Interviewer: Our target is a polysaccharide biosynthesis domain-containing protein from Bilateria: MDNTSKLNDLGLGGAQQSEGPLPSTSAEDYMNDPILEEQWAMKAFQHAETYFNLLCSIESKKLRLTRHDDEIYSRFRAVFPDLKVDILDENQIKSVEGKELWRSFCEEFKELIEDYNYGTLIRTDSKGEYSSDNSFLVVRIQFYAIEIARNREGANDTIRDSFGSKKL

The starting design is an 87-residue minibinder: QIEKILKKLQKNAKKLTKFIVKAVEKGELIDFEEIEEEMLKEMKDLWKESPGLSPKDLKELFKEFQKMLKEEFFKAFEKLRRKKKRR

This is the structural model for those sequences.
């Protein structure tokens, strides 16, 4: 059951660019709409960039990511009590066992988080900035669960000092 | 027409930053979901009001909006740091 194959397509922009101009068929115009693809990429970039700009500007413990942060965090640590959030293990997340746990977790929130399965970028190492070597695609509910945990558990505490807008 | 759009984006960047600064001054949590929703609403309105814009044009305007927000955040939080030092 490969319902997460989109997440396994190795980076979203790269795979999309390789597969970009498909031979078009009329029946698949919705999936090959260039405007829709640009909107998806733009939303993922906006989401990640806006989030990181806030991390650079304010105390991470002062951020609320959703209206349901408490429930998301509580369920995240109930399902993943030992998952390390400071540096993510992408291979374990994409393992057979990891995919199944995350699928079940994400399904719990589909009624609460409207965009729960939209793509976004998460940093692999919480001490670094977004970069090609330090980011990968997840769905938004995965992003919320991990980043809420990062903010509450202190993994993001150094970002403001390391990358703050001193250079502007 | 583009100049008018850029001025509107700058005005909205200032409004959003002011909202965030007020929440910080009150000791309130900063709601990322609410900020994201406002930015998406702004982009949707921009697209509807500017029917001649291509997806490439919208992408560039969005990048400019992010630069404006980054600049406004920097200015506002520098002022906030100076206010805290005086106390």
């Amino acid at each position: 059951m490969d319902n997460t194959s989109k997440l396994n397509d190795l980076g979203l922009g790269g795979a999309q660019q390789s597969e970009g101009p498909l031979p078009s068929t009329s029946a698949e115009d919705y999936m090959n709409d260039p405007i829709l693809e640009e909107q998806w990429a733009m939303k993922a970039f906006q989401h990640a960039e806006t989030y990181f700009n806030l991390l650079c500007s304010i105390e991470s413990k002062k951020l609320r990511l959703t209206r349901h942060d408490d429930e998301i965090y509580s369920r995240f640590r109930a399902v993943f009590p030992d998952l390390k959030v400071d540096i993510l293990d992408e291979n374990q997340i994409k393992s057979v066992e990891g995919k199944e746990l995350w699928r079940s977790f994400c399904e719990e929130f589909k009624e609460l988080i409207e965009d729960y399965n939209y793509g976004t970028l998460i940093r692999t190492d919480s001490k670094g900035e977004y970069s090609s070597d330090n980011s990968f695609l997840v769905v938004r509910i995965q992003f919320y669960a991990i980043e809420i945990a990062r903010n509450r558990e202190g993994a993001n505490d150094t970002i403001r000092d390391s990358f703050g807008s001193k250079k502007l | 027409q583009i100049e008018k759009i850029l001025k509107k984006l700058q005005k909205n960047a200032k409004k959003l930053t002011k909202f965030i600064v007020k929440a910080v001054e009150k000791g309130e949590l900063i709601d990322f979901e609410e900020i994201e929703e406002e930015m998406l609403k702004e982009m949707k309105d921009l697209w509807k009001e500017s029917p001649g814009l291509s997806p490439k044009d919208l992408k560039e305007l969005f990048k400019e909006f992010q630069k404006m927000l980054k600049e406004e955040f920097f200015k506002a939080f520098e002022k906030l740091r100076r206010k805290k030092k005086r106390r």

How does it sit?

Designer: Its second and third helices lie along the target helix running from about Glu38 to Ser57. The binder loop before helix 2 forms backbone hydrogen bonds with target Lys62 and Arg64. All structures and binding changes here are computed, not measured.

Interviewer: What happens with binder swaps Asp31→Ser and Pro55→Phe?

Designer: The mutant ranks higher and becomes the incumbent, the design we build on. Loop position 31 gives up a salt bridge to target Arg64, while position 55 in helix 3 trades target Ile35 for Met42, keeping Glu38. An aromatic ring plausibly suits methionine, but neither swap is isolated.

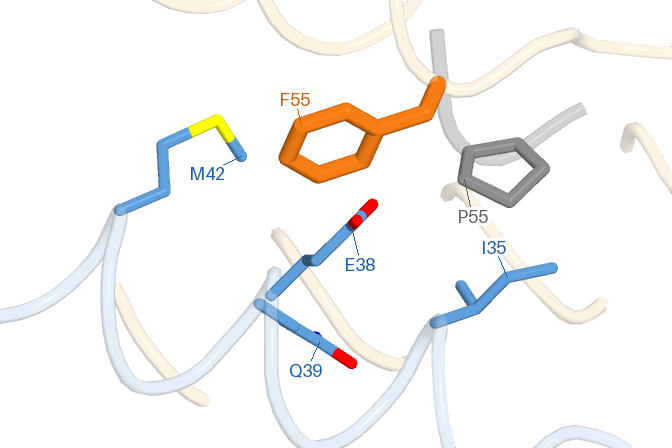
Binder Pro55→Phe beside target Ile35, Glu38, Gln39 and Met42, with the old side chain gray, the new orange and target residues blue. Only one of the repeated predictions is pictured each time, with dashes for its possible hydrogen bonds; only those that persist from model to model count as bonds in the text.

Interviewer: And Phe32→Leu, in helix 2?

Designer: It is predicted to bind far more weakly. Phe32 nestles among target His47, Thr50, Tyr51, Leu54, Leu65 and Phe143. Leucine probably underfills this largely hydrophobic pocket, though the mutant cannot be placed reliably.

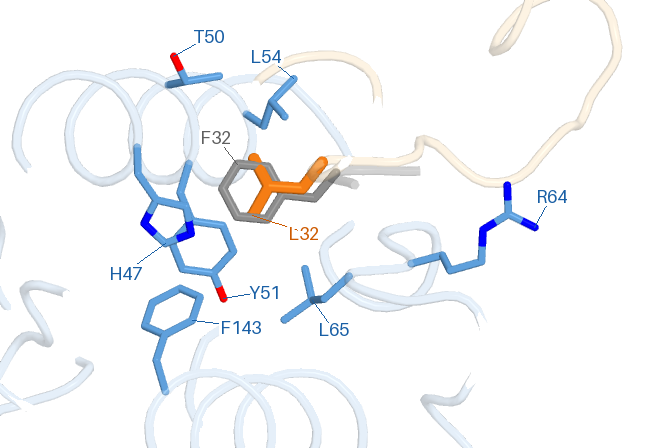
Binder Phe32→Leu among target His47, Tyr51, Leu54, Leu65 and Phe143.

Interviewer: What about Phe32→Leu with Trp47→Phe?

Designer: That ranks lower than the incumbent. Trp47, in helix 2, has no lasting target contact to lose, so position 32 is the likely cause. The drop is smaller than with Leu32 alone, but the pose is too uncertain to say why.

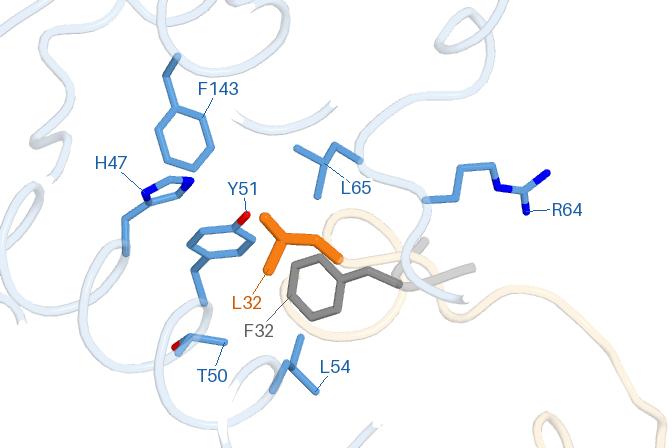
Binder Phe32→Leu near target Thr50, Tyr51, Leu54 and Phe143.

Interviewer: Leu29→His with Gln66→Met?

Designer: The pair is expected to reduce affinity sharply. Loop residue Leu29 rests against target Lys62 and Arg64, while Gln66 in helix 3 touches target Glu49 and hydrogen-bonds to Thr50. Methionine would forfeit that bond, but no trustworthy pose emerges, and either swap could be responsible.

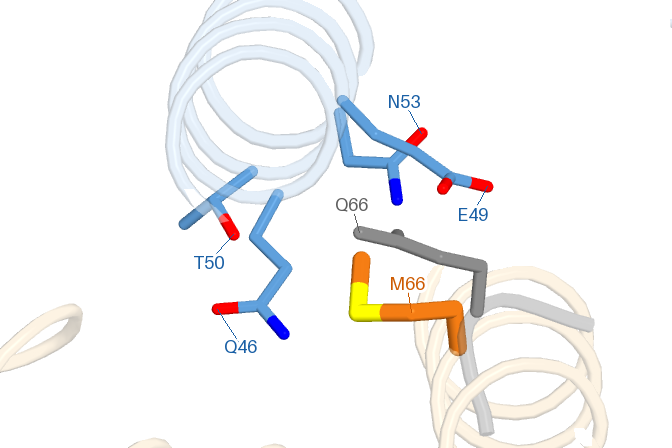
Binder Gln66→Met beside target Gln46, Glu49, Thr50 and Asn53.

Interviewer: Lys59→Phe with Phe62→Ala, both in helix 3?

Designer: This mutant strongly outperforms in silico and becomes the incumbent. Where Lys59 meets only target Met42, Phe59 also covers Ala41 and Phe45. Ala62 keeps target Gln46 and adds Met42. Binder Lys63 and Gln66 now reach target Phe45, and Gln66 hydrogen-bonds to Gln46. Moving the bulk one turn along may seat the helix better, though the credit belongs to the pair.

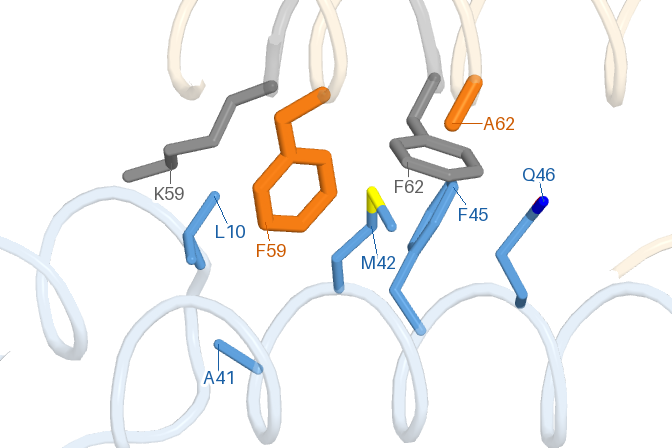
Binder Lys59→Phe and Phe62→Ala beside target Ala41, Met42, Phe45 and Gln46.

Interviewer: Lys63→Phe with Arg81→Ile, further along that helix?

Designer: They are predicted to impair binding severely. Phe63 keeps target Phe45 and adds Lys6, while Ile81 removes a positive charge near target Arg160 but finds no stable partner. Binder Glu33 also loses its hold on target Leu65, Thr66 and Arg67, which may outweigh any local gain.

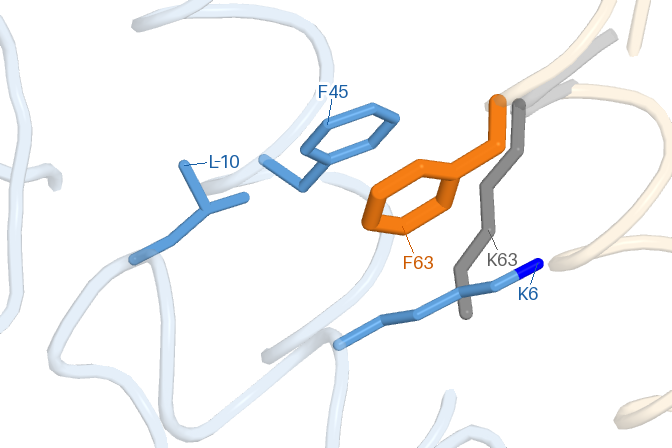
Binder Lys63→Phe near target Lys6, Leu10 and Phe45.

Interviewer: How does Phe77→Met fare?

Designer: It ranks lower. Late in helix 3, the ring lies against target Ser57 and Ile58, whereas methionine only grazes Ser57. A broad, rigid side chain seems to cover this patch better.

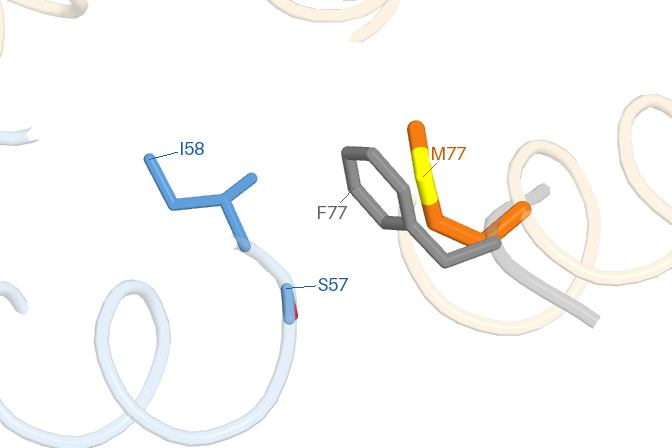
Binder Phe77→Met beside target Ser57 and Ile58.

Interviewer: And Met39→Val, in helix 2?

Designer: It is predicted to bind much more tightly and is carried forward. Its contact moves from target Thr50 to Gln46. A compact side chain may let the helices settle together, but contacts with target Ser57, Arg67 and Leu168 are lost elsewhere, leaving the size of the gain unexplained.

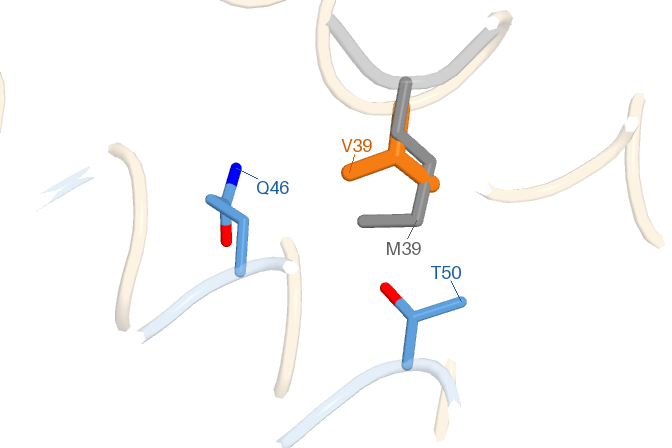
Binder Met39→Val near target Gln46 and Thr50, with the old binder laid onto the new pose.

Interviewer: Leu58→Lys, in helix 3?

Designer: It ranks about the same, so leucine stays. Leucine leans on target Met42 and lysine merely brushes it, suggesting that this contact contributes little.

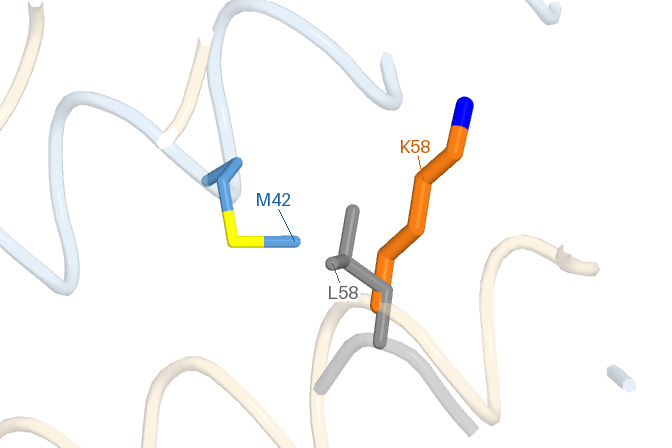
Binder Leu58→Lys beside target Met42.

Interviewer: What does Leu29→Glu do?

Designer: It is expected to enhance affinity and joins the incumbent. Glutamate keeps the loop's contacts with target Lys62 and Arg64 and adds a salt bridge to Arg64, so negative charge appears to suit this basic patch. Elsewhere, binder Phe74 reaches target Lys167, and binder Arg81 hydrogen-bonds to the backbone of target Cys56.

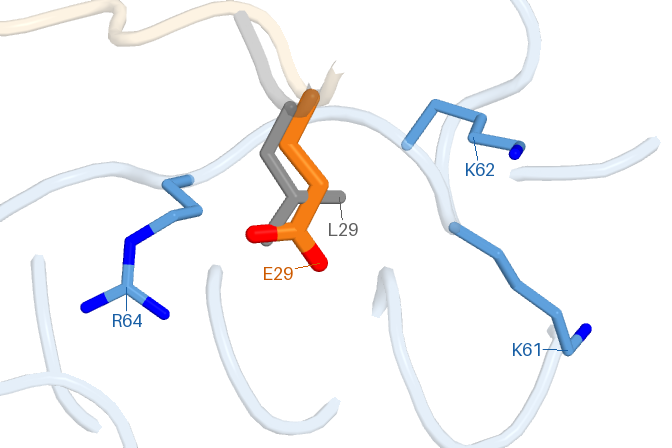
Binder Leu29→Glu beside target Lys61, Lys62 and Arg64.

Interviewer: Gly27→Ile with Arg81→Gln?

Designer: That mutant underperforms badly in silico. In the loop, Gly27's backbone hydrogen bond to target Lys62 gives way to simple packing. Gln81 loses both the bond to target Cys56 and the contact with Arg160. Either loss might outweigh the relief of separating two arginines.

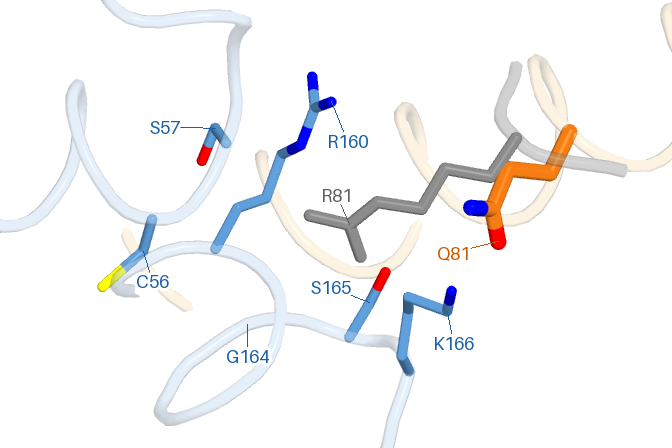
Binder Arg81→Gln near target Cys56, Ser57 and Arg160.

Interviewer: Glu33→Arg with Phe73→Leu?

Designer: Together they are predicted to impair binding. Arg33, in helix 2, gains a salt bridge to target Asp115 and a hydrogen bond to Tyr144, but loses the backbone bond to Leu65 and approaches positively charged Arg140. Leu73, in helix 3, exchanges target Leu54 for Ser57. The new polar contacts apparently do not cover these costs.

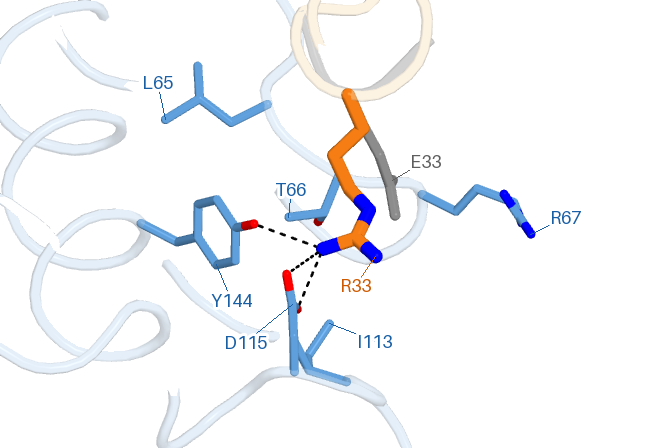
Binder Glu33→Arg near target Leu65, Thr66, Asp115 and Tyr144.

Interviewer: Leu40→Phe with Phe59→Thr?

Designer: The mutant is predicted to bind more weakly. Position 40, in helix 2, touches target Lys43 either way. Thr59 only skims target Met42, abandoning Ala41 and Phe45. Lost hydrophobic cover is the likelier cause, though it is not isolated.

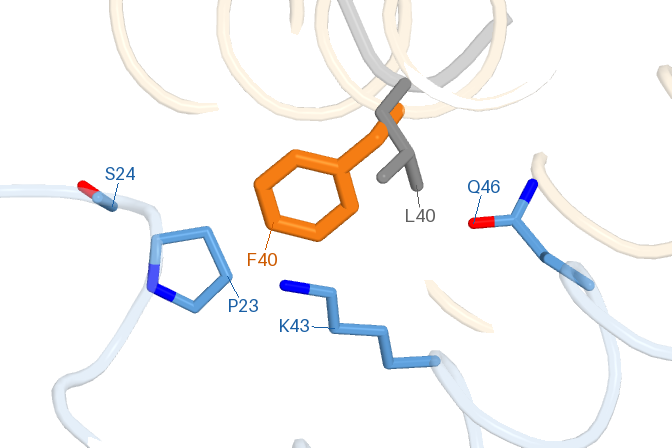
Binder Leu40→Phe near target Pro23, Ser24, Lys43 and Gln46.

Interviewer: And Met43→Asn, also in helix 2?

Designer: It ranks far lower. Methionine only brushes target Met42 and Gln46, and asparagine just Gln46, so direct contacts explain little. However, the binder shifts: its Glu29 and Ile30 lose contacts with target Lys62, and its Val39 leaves target Gln46. Methionine may support the binder's own packing.

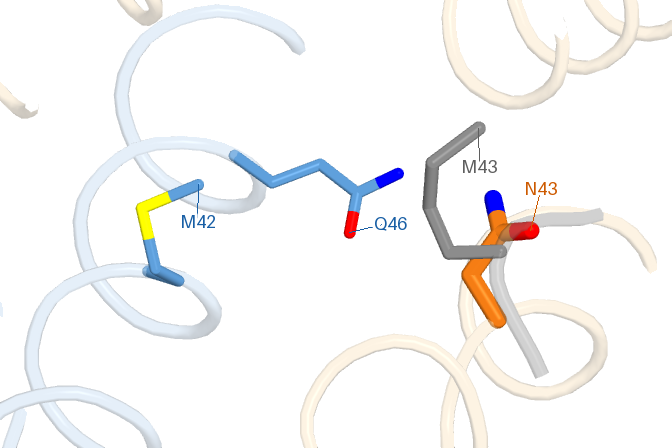
Binder Met43→Asn beside target Met42 and Gln46.

Interviewer: Lys70→Gly, in helix 3?

Designer: Predicted binding is essentially unchanged, and the incumbent stands. Both residues only graze the target around Asn53. New hydrogen bonds from binder Gln66 to target Thr50 and Asn53 may offset contacts lost by binder Glu29, Phe74 and Arg81.

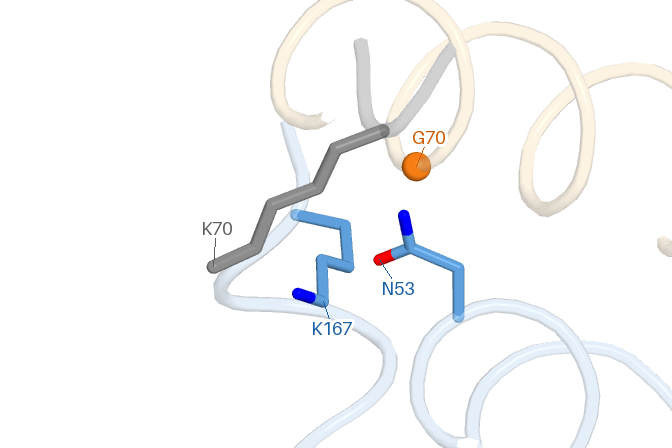
Binder Lys70→Gly near target Asn53 and Lys167.

Interviewer: Lys56→Arg with Phe73→Val, in the same helix?

Designer: They are expected to reduce affinity greatly. Position 56 loses only a faint touch on target Asn3. Phe73 covers target Asn53 and Leu54, while valine scarcely reaches Ser57. Both smaller residues tried at 73 lose target Leu54, suggesting the ring's reach matters, although each comes with another swap.

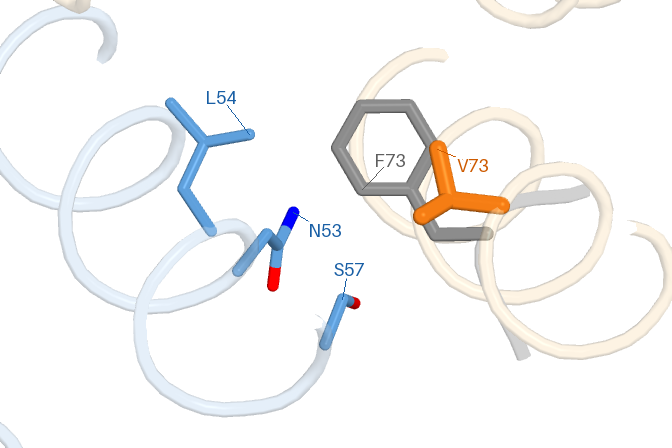
Binder Phe73→Val beside target Asn53, Leu54 and Ser57.

Interviewer: Where does that leave the design?

Designer: The overall best carries Leu29→Glu, Asp31→Ser, Met39→Val, Pro55→Phe, Lys59→Phe and Phe62→Ala. It ranks far higher than the start, with a confidently predicted interface.

Its sequence is: QIEKILKKLQKNAKKLTKFIVKAVEKGEEISFEEIEEEVLKEMKDLWKESPGLSFKDLFELAKEFQKMLKEEFFKAFEKLRRKKKRR

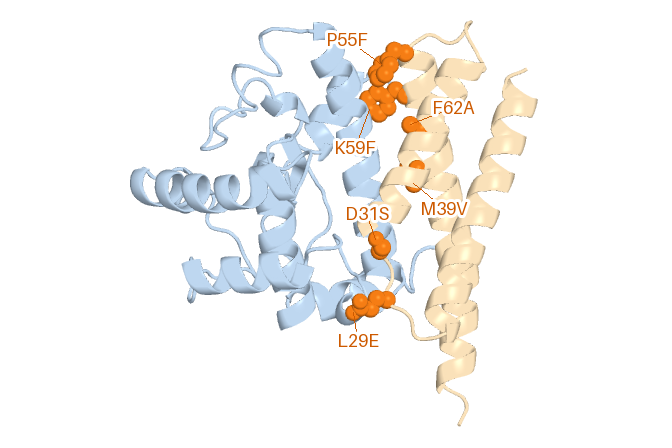
The whole final complex, with the target pale blue, the binder pale orange and side chains that differ from the start as orange spheres.

Interviewer: What does this target want from a binder?

Designer: The predictions favor aromatic rings along the target helix. Single swaps support binder Phe32 in the pocket by target Tyr51, and binder Phe77 against target Ile58. Paired swaps suggest binder Phe73 over target Leu54, and binder Phe55 and Phe59 around target Met42, with a small residue at 62.

They also favor compact valine at binder position 39, methionine at 43, and an acidic residue at 29 facing target Arg64. The hydrogen bonds from binder Gln66 and Arg81 and the backbones of Gly27, Ile30 and Glu33 look worth preserving, while positions 58 and 70 tolerate the swaps tried. The predictions argue against shrinking the anchoring rings, putting a short polar residue at 43, or adding contacts at the cost of backbone pairing with the target's loop.